# A minibinder interface on a cyclic nucleotide-binding domain

The target is a cyclic nucleotide-binding domain protein from Bacteriovoracales, and the binder is a helical miniprotein of 73 residues. All structures and binding effects here come from computation rather than experiment.

Target sequence: MRKLENGNVLTLDKNTVDEISSHADVHTYPLQSNLYYEGQIPVVGYLLLEGHIQLLKNKKVKSVLSKGTLLGVHELMTNSPAQYSAQILPNTKVCFLDKSTILEFIHEHDTEDVGDLFKKLMIS

Starting binder: DELRRLNEDDPSAAMRLYVRLKSLLRQRRRGEPVDDAEMRRYLTVFRRLVPRSFPPNRPFYYEAIREAEAALQ

Predicted complex (target, then binder):
């Protein structure tokens, strides 16, 4: 289930996505925007609910993320700079995940596989 | 606590205050005790930062301001 190939992202199943998003504010970006740039430390993680996010390095698209993908959490939790810029494509919906929400999720799922996957994101 | 460490010139400053303000609002909705003076202090700084923040996020920020103002009445 875990994918770390392109910027420490994790693709989640539908039930996990639904659980997380039910407790978070959903935000729609109507136009292309940059969520964060290479070298920045994200302030929130992002869960992609609809649409697409591109990961870029040196202005080249390296990956296109689809719904169910969690990004920025490793960097947020480890205070590390992002290795890729994250560019959100038009009409894309995300929810923001702060540190406390991520920690509560891990605590609630302490003995489950999904909880272990989130814990691995917290390792530098 | 976060106000002491805040660099208002940091491009991420508005998002940091947004996160804290939304956390306080969630606590209040759950019936947990929230220090209204603390919320007012965060709100004062946040109002100052939002007009200079990353434009695509400003609608979310203004919505949070309105929610906080309603909670403090």
């Amino acid at each position: 289930m875990r994918k770390l190939e392109n910027g420490n992202v994790l693709t989640l199943d539908k039930n996990t996505v639904d659980e997380i998003s039910s407790h978070a504010d959903v935000h729609t970006y109507p136009l292309q925007s940059n969520l964060y740039y290479e070298g920045q430390i994200p302030v929130v993680g992002y869960l992609l609910l609809e649409g697409h996010i591109q990961l870029l390095k040196n202005k080249k698209v390296k990956s296109v993320l689809s719904k169910g993908t969690l990004l920025g959490v490793h960097e947020l939790m480890t205070n590390s700079p992002a290795q890729y810029s994250a560019q959100i494509l038009p009409n894309t919906k995300v929810c923001f995940l702060d540190k406390s929400t991520i920690l509560e999720f891990i605590h609630e799922h302490d003995t489950e596989d999904v909880g272990d996957l989130f814990k691995k994101l917290m390792i530098s | 606590d976060e106000l002491r460490r805040l660099n208002e010139d940091d491009p991420s400053a508005a998002m940091r205050l947004y996160v804290r303000l939304k956390s306080l609002l969630r606590q209040r909705r759950r019936g947990e005790p929230v220090d209204d003076a603390e919320m007012r202090r965060y709100l004062t700084v946040f109002r100052r930062l939002v007009p200079r923040s990353f434009p695509p996020n400003r609608p979310f920020y203004y919505e949070a301001i309105r929610e906080a103002e309603a909670a403090l009445q």

On binder helix 1, Met15 lies against target Val43, Val44 and Phe96, Arg16 against Val43, and Val19 against Asp98. Binder Tyr18 rests on target Phe96 and hydrogen-bonds to His27, while Lys22 and Arg26 form salt bridges with target Asp25 and Asp98, respectively.

Binder Phe54, in a loop, covers target Ser33 and Asn34. On helix 3, Pro56 meets target Tyr29 and Ser33, Asn57 hydrogen-bonds to Tyr29, and Phe60 sits against His27, Tyr29 and Phe96. Each mutant is built on, and compared with, the best design so far, called the current lead.

## The binder loop and flanking helices

Phe54→Glu is predicted to bind much better. The binder's phenyl ring lay over target Ser33 and Asn34, whereas the glutamate only grazes Ser33 and Tyr37, and binder Met15 loses contact with target Val44. These contacts do not explain the gain, although a carboxylate plausibly suits this polar patch. The mutant becomes the current lead.

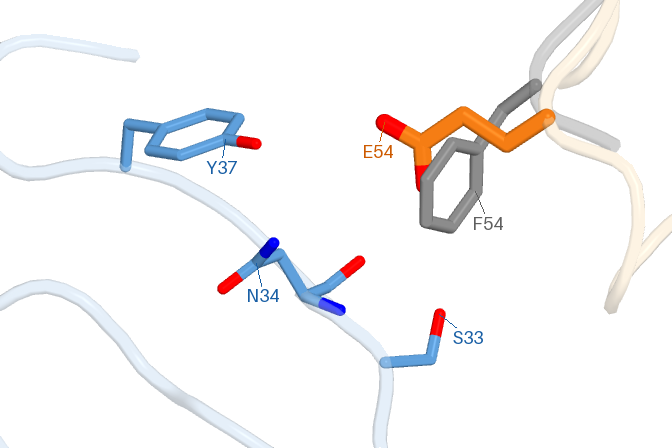
Phe54→Glu beside target Ser33, Asn34 and Tyr37, with the old side chain gray, the new one orange and target residues blue. Each close-up shows one of several predicted models, with close polar atoms joined by dashes; a bond that most other predictions lack is treated as absent in the text.

With Arg16→Asn, Tyr18→Phe, Pro56→Ser and Phe60→Lys together, the binder is far less likely to bind, by the model, and cannot be placed reliably. Phe18 lacks the hydroxyl that bonded to target Asp25 and His27 in the lead, and Lys60 puts a charge where a ring met target His27 and Phe96. Either could hurt, but neither is isolated.

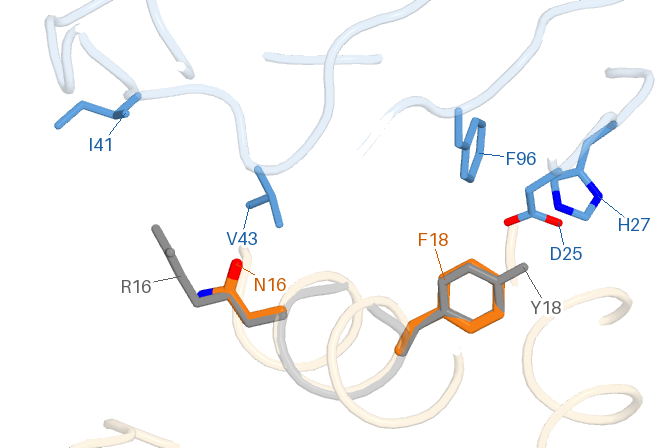
Arg16→Asn and Tyr18→Phe, overlaid on the earlier pose, near target Asp25, His27, Val43 and Phe96.

For Pro56→Gly, the predicted effect is positive. Glycine gives up most of the proline's contact with target Tyr29 and Ser33, but binder Glu54 now settles against Ser33 and Asn34 and hydrogen-bonds to the Asn34 backbone. Removing the rigid ring may let the neighboring loop fit more closely. Gly56 joins the current lead.

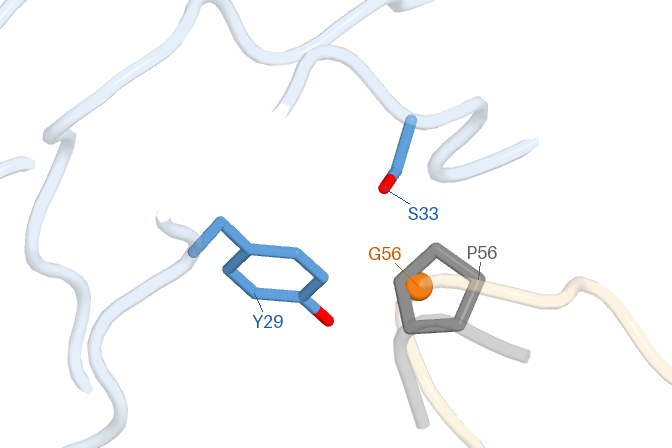
Pro56→Gly next to target Tyr29 and Ser33.

## Helix 1 and its surroundings

Arg16→Ile leaves predicted binding about the same and is not kept. Both side chains lean on target Val43, which suggests that this contact uses the arginine's hydrocarbon stem and does not need its charge.

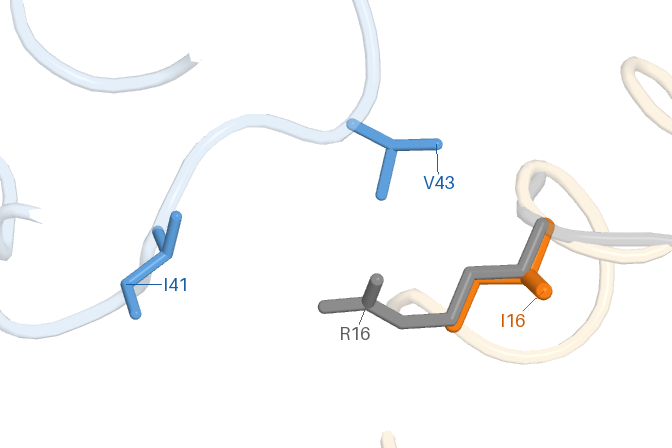
Arg16→Ile near target Ile41 and Val43.

The mutant carrying Arg16→Leu, Tyr18→His, Lys22→Arg and Asn57→Tyr is expected to be a much weaker binder. It has no dependable docked position. The set replaces binder Tyr18 and Asn57, the hydrogen-bond partners of target His27 and Tyr29, and the bulk of Tyr57 may be hard to accommodate. The individual contributions are unknown.

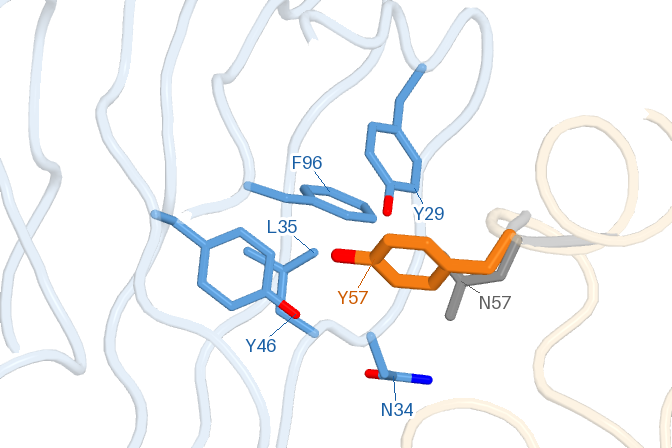
Asn57→Tyr, overlaid on the earlier pose, among target Tyr29, Asn34, Tyr46 and Phe96.

Asn7→Asp makes no appreciable predicted difference and is dropped. Neither residue at this binder loop position keeps a lasting contact with the target, so the added charge has no evident partner.

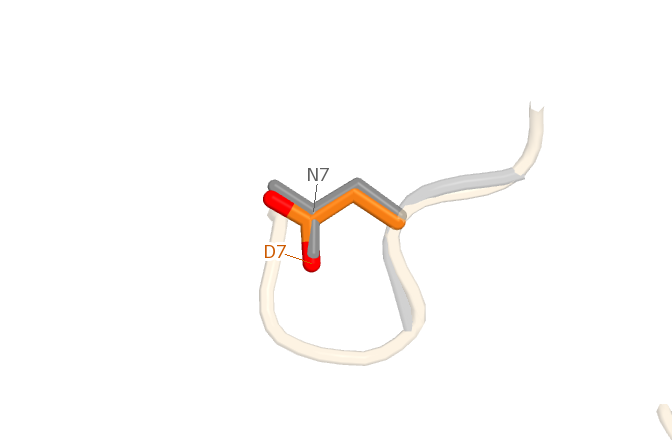
Asn7→Asp, with no target residue close enough to draw.

Met15→Tyr is predicted to bind far worse. The binder's methionine fits against target Val43 and Phe96, while the tyrosine mutant yields no trustworthy complex. A flexible, nonpolar chain probably adapts to this hydrophobic patch better than a rigid ring with a hydroxyl.

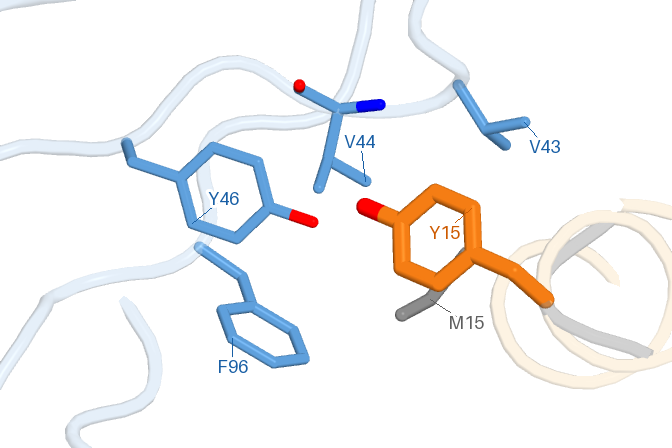
Met15→Tyr, overlaid on the earlier pose, facing target Val43, Val44, Tyr46 and Phe96.

Combining Met15→Phe, Lys22→Arg, Glu54→Lys and Gly56→Asp has a strongly negative predicted effect. Yet several contacts appear: binder Phe15 also reaches target Val44, Arg22 forms a salt bridge with target Asp25, and Asp56 hydrogen-bonds to target Ser33. Binder Lys54 keeps the bond to the target's Asn34 backbone but loses the glutamate's bond to its side chain. That loss or the ring at position 15 may outweigh the additions, though the cause is unresolved.

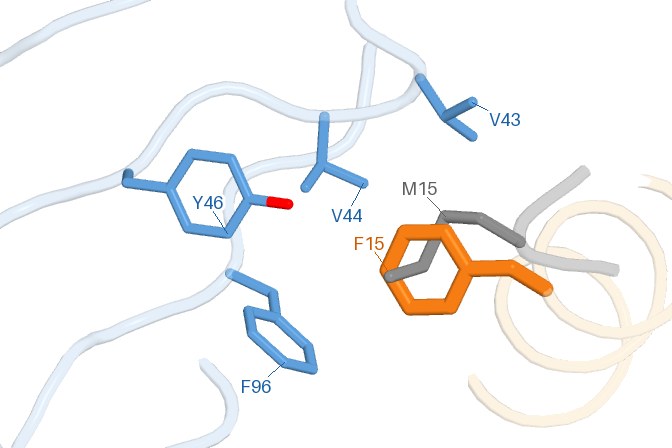
Met15→Phe facing target Val43, Val44, Tyr46 and Phe96.

## Helix 3, the aromatic patch and the periphery

Lys22→Asn, Arg30→Leu, Gly56→Glu and Phe60→Gln together make binding much less likely, by the model. The mutant's placement is too uncertain to read contacts from. The old binder residues at 22, 30 and 56 only brushed the target, whereas Phe60 covered target His27, Tyr29 and Phe96. Polar glutamine there is one plausible cause, and restoring a side chain at 56 is another.

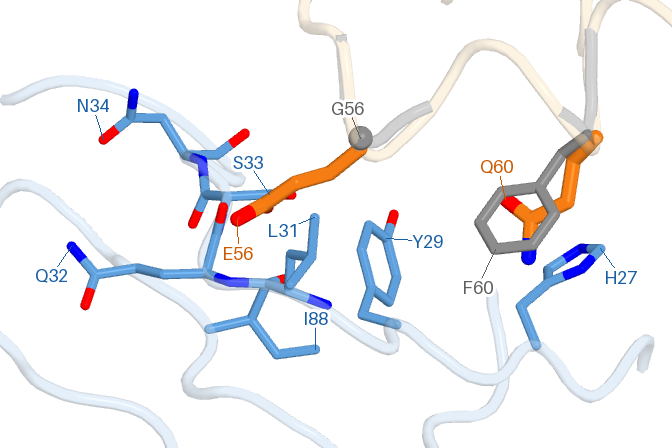
Phe60→Gln and Gly56→Glu, overlaid on the earlier pose, near target His27, Tyr29, Ser33 and Asn34.

With Arg16→Lys, Asp36→Arg, Phe46→Leu and Phe60→Ile, the design is expected to be a stronger binder. Binder Lys16 still meets target Val43, and Ile60 retains target His27, Tyr29 and Phe96, so this patch does not require an aromatic partner. Positions 36 and 46, on helix 2, make no sustained target contact. Binder Glu54 trades its contact with target Ser33 for a hydrogen bond to Tyr37. No single mutation can be credited, and all four enter the current lead.

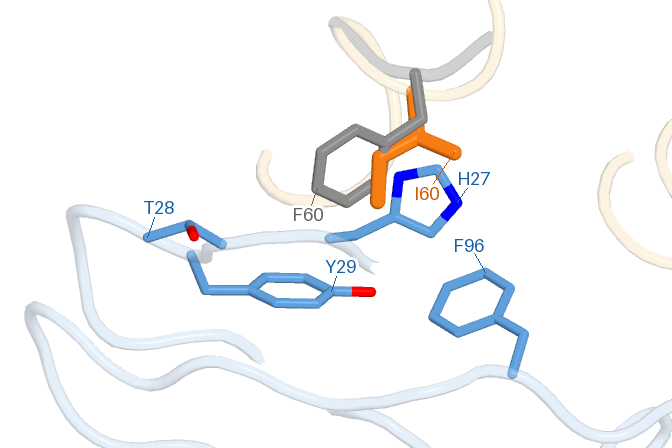
Phe60→Ile against target His27, Thr28, Tyr29 and Phe96.

The predicted effect of Arg4→Ala is neutral, and it is not adopted. This binder loop position stays off the interface with either residue. Elsewhere, binder Arg26 gains a hydrogen bond to target Ser100, while Glu54 loses its bond to target Tyr37.

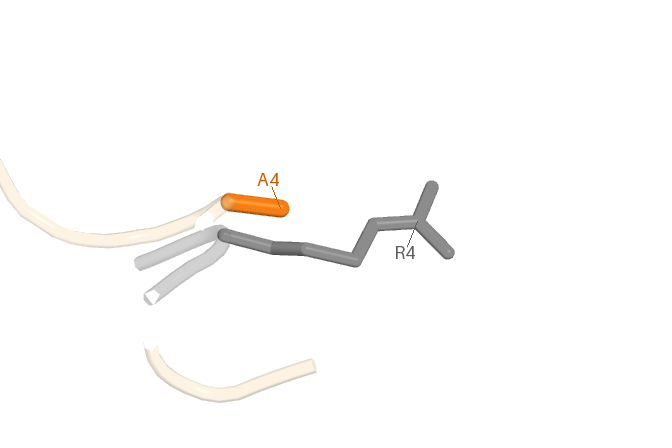
Arg4→Ala, with no target residue in drawing range.

Ile60→Leu is predicted to bind much worse. Leucine retains target His27 and Phe96 but misses Tyr29. Binder Tyr18 also loses His27 and Phe96, and the salt bridge from Lys22 to target Asp25 breaks, despite a new bond from the Gly56 backbone to target His27. The two residues are isomers, so shape is the likely cause: a different branch point may shift how the whole binder sits.

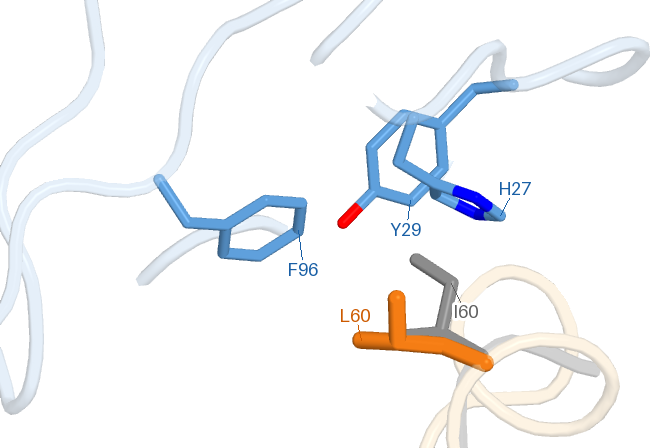
Ile60→Leu against target His27, Tyr29 and Phe96.

A mutant with Lys16→Arg, Glu54→Leu, Ile60→Trp and Glu63→Gln is expected to be a far weaker binder. Binder Leu54 cannot make the glutamate's hydrogen bonds to target Asn34 and Tyr37, and Trp60 meets target Thr28 in place of Tyr29. Binder Arg16 only skims target Val43, and Gln63 loses a faint contact with target His27. The changes at 54 and 60 seem the likeliest causes, but they are not separated.

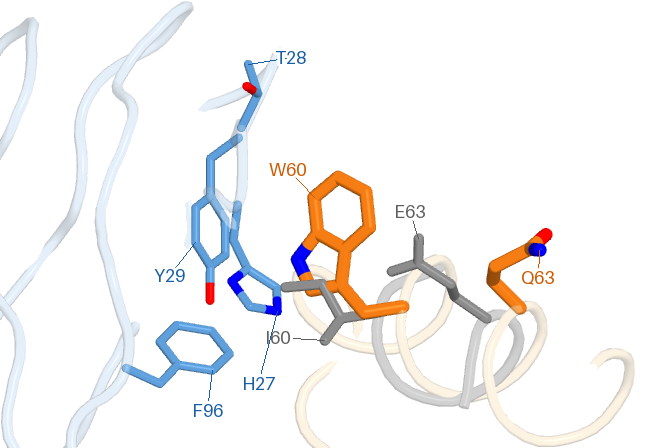
Ile60→Trp and Glu63→Gln near target His27, Thr28, Tyr29 and Phe96.

## The rim of the interface

Lys16→Gln is about as likely to bind as the current lead, by the model, and is set aside. Glutamine preserves the contact with target Val43, again suggesting that charge is optional here. The bond from binder Glu54 to target Tyr37 disappears without evident cost.

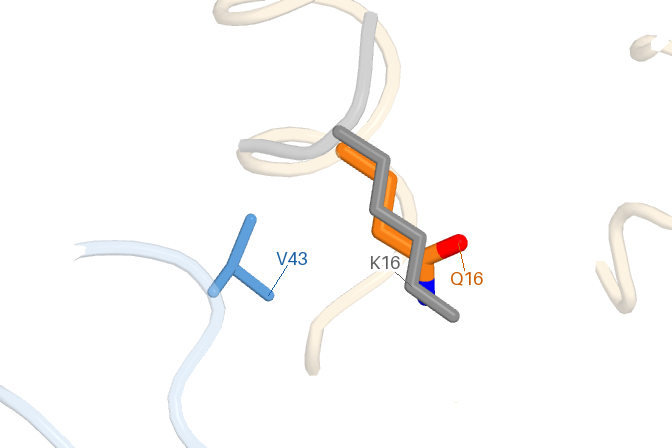
Lys16→Gln beside target Val43.

For Glu63→Tyr, the predicted effect is large and negative. The binder's glutamate only grazed target His27, and the tyrosine finds no stable partner. However, binder Tyr18 loses its hold on target His27 and Phe96, and Glu54 shifts from target Tyr37 toward Ser33. The mutation may act indirectly, by disturbing the arrangement around His27.

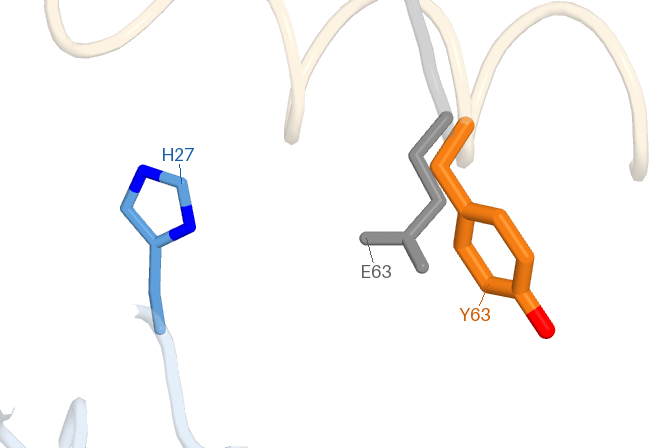
Glu63→Tyr near target His27.

Together, Arg26→Tyr, Glu54→Asp, Ile60→Leu and Glu63→Leu are predicted to bind far worse. Binder Tyr26 forfeits the salt bridge with target Asp98. The shorter Asp54 bonds to target Ser33 and the Asn34 backbone but misses the Asn34 and Tyr37 side chains, and Leu63 stays clear of the target. Binder Leu60 again loses target Tyr29, and Tyr18 again loses His27 and Phe96. Because Ile60→Leu is strongly unfavorable alone, the other mutations cannot be judged.

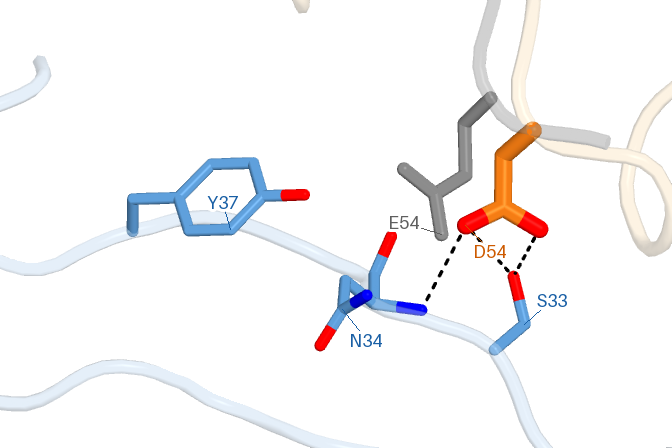
Glu54→Asp beside target Ser33, Asn34 and Tyr37.

## What the target asks of a binder

The best design carries Arg16→Lys, Asp36→Arg, Phe46→Leu, Phe54→Glu, Pro56→Gly and Phe60→Ile. It is predicted to bind much better than the starting design, with a confidently modelled interface.

Final binder: DELRRLNEDDPSAAMKLYVRLKSLLRQRRRGEPVDRAEMRRYLTVLRRLVPRSEPGNRPIYYEAIREAEAALQ

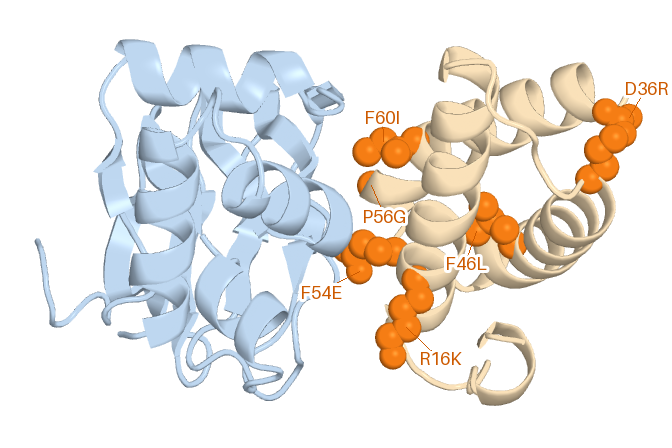
The final complex, with the target pale blue, the binder pale orange and side chains that differ from the start as orange spheres.

The predictions favor a nonpolar center: flexible methionine at binder position 15 against target Val43 and Phe96, and isoleucine at 60 across target His27, Tyr29 and Phe96, where phenylalanine also fits. At the polar edge, they favor glutamate at 54, facing target Asn34, with glycine at 56.

The best design also retains binder Tyr18 and Asn57 for hydrogen bonds to target His27 and Tyr29, and Lys22 and Arg26 opposite target Asp25 and Asp98, although none is tested alone. Binder position 16 tolerates varied side chains that reach target Val43, and the mutations at 4 and 7 matter little.

The clearest substitutions to avoid are tyrosine at 15 or 63 and leucine at 60. More broadly, the predictions favor keeping binder Tyr18 seated on target His27 and Phe96 and position 60 in reach of target Tyr29, since new contacts elsewhere do not compensate when these are lost.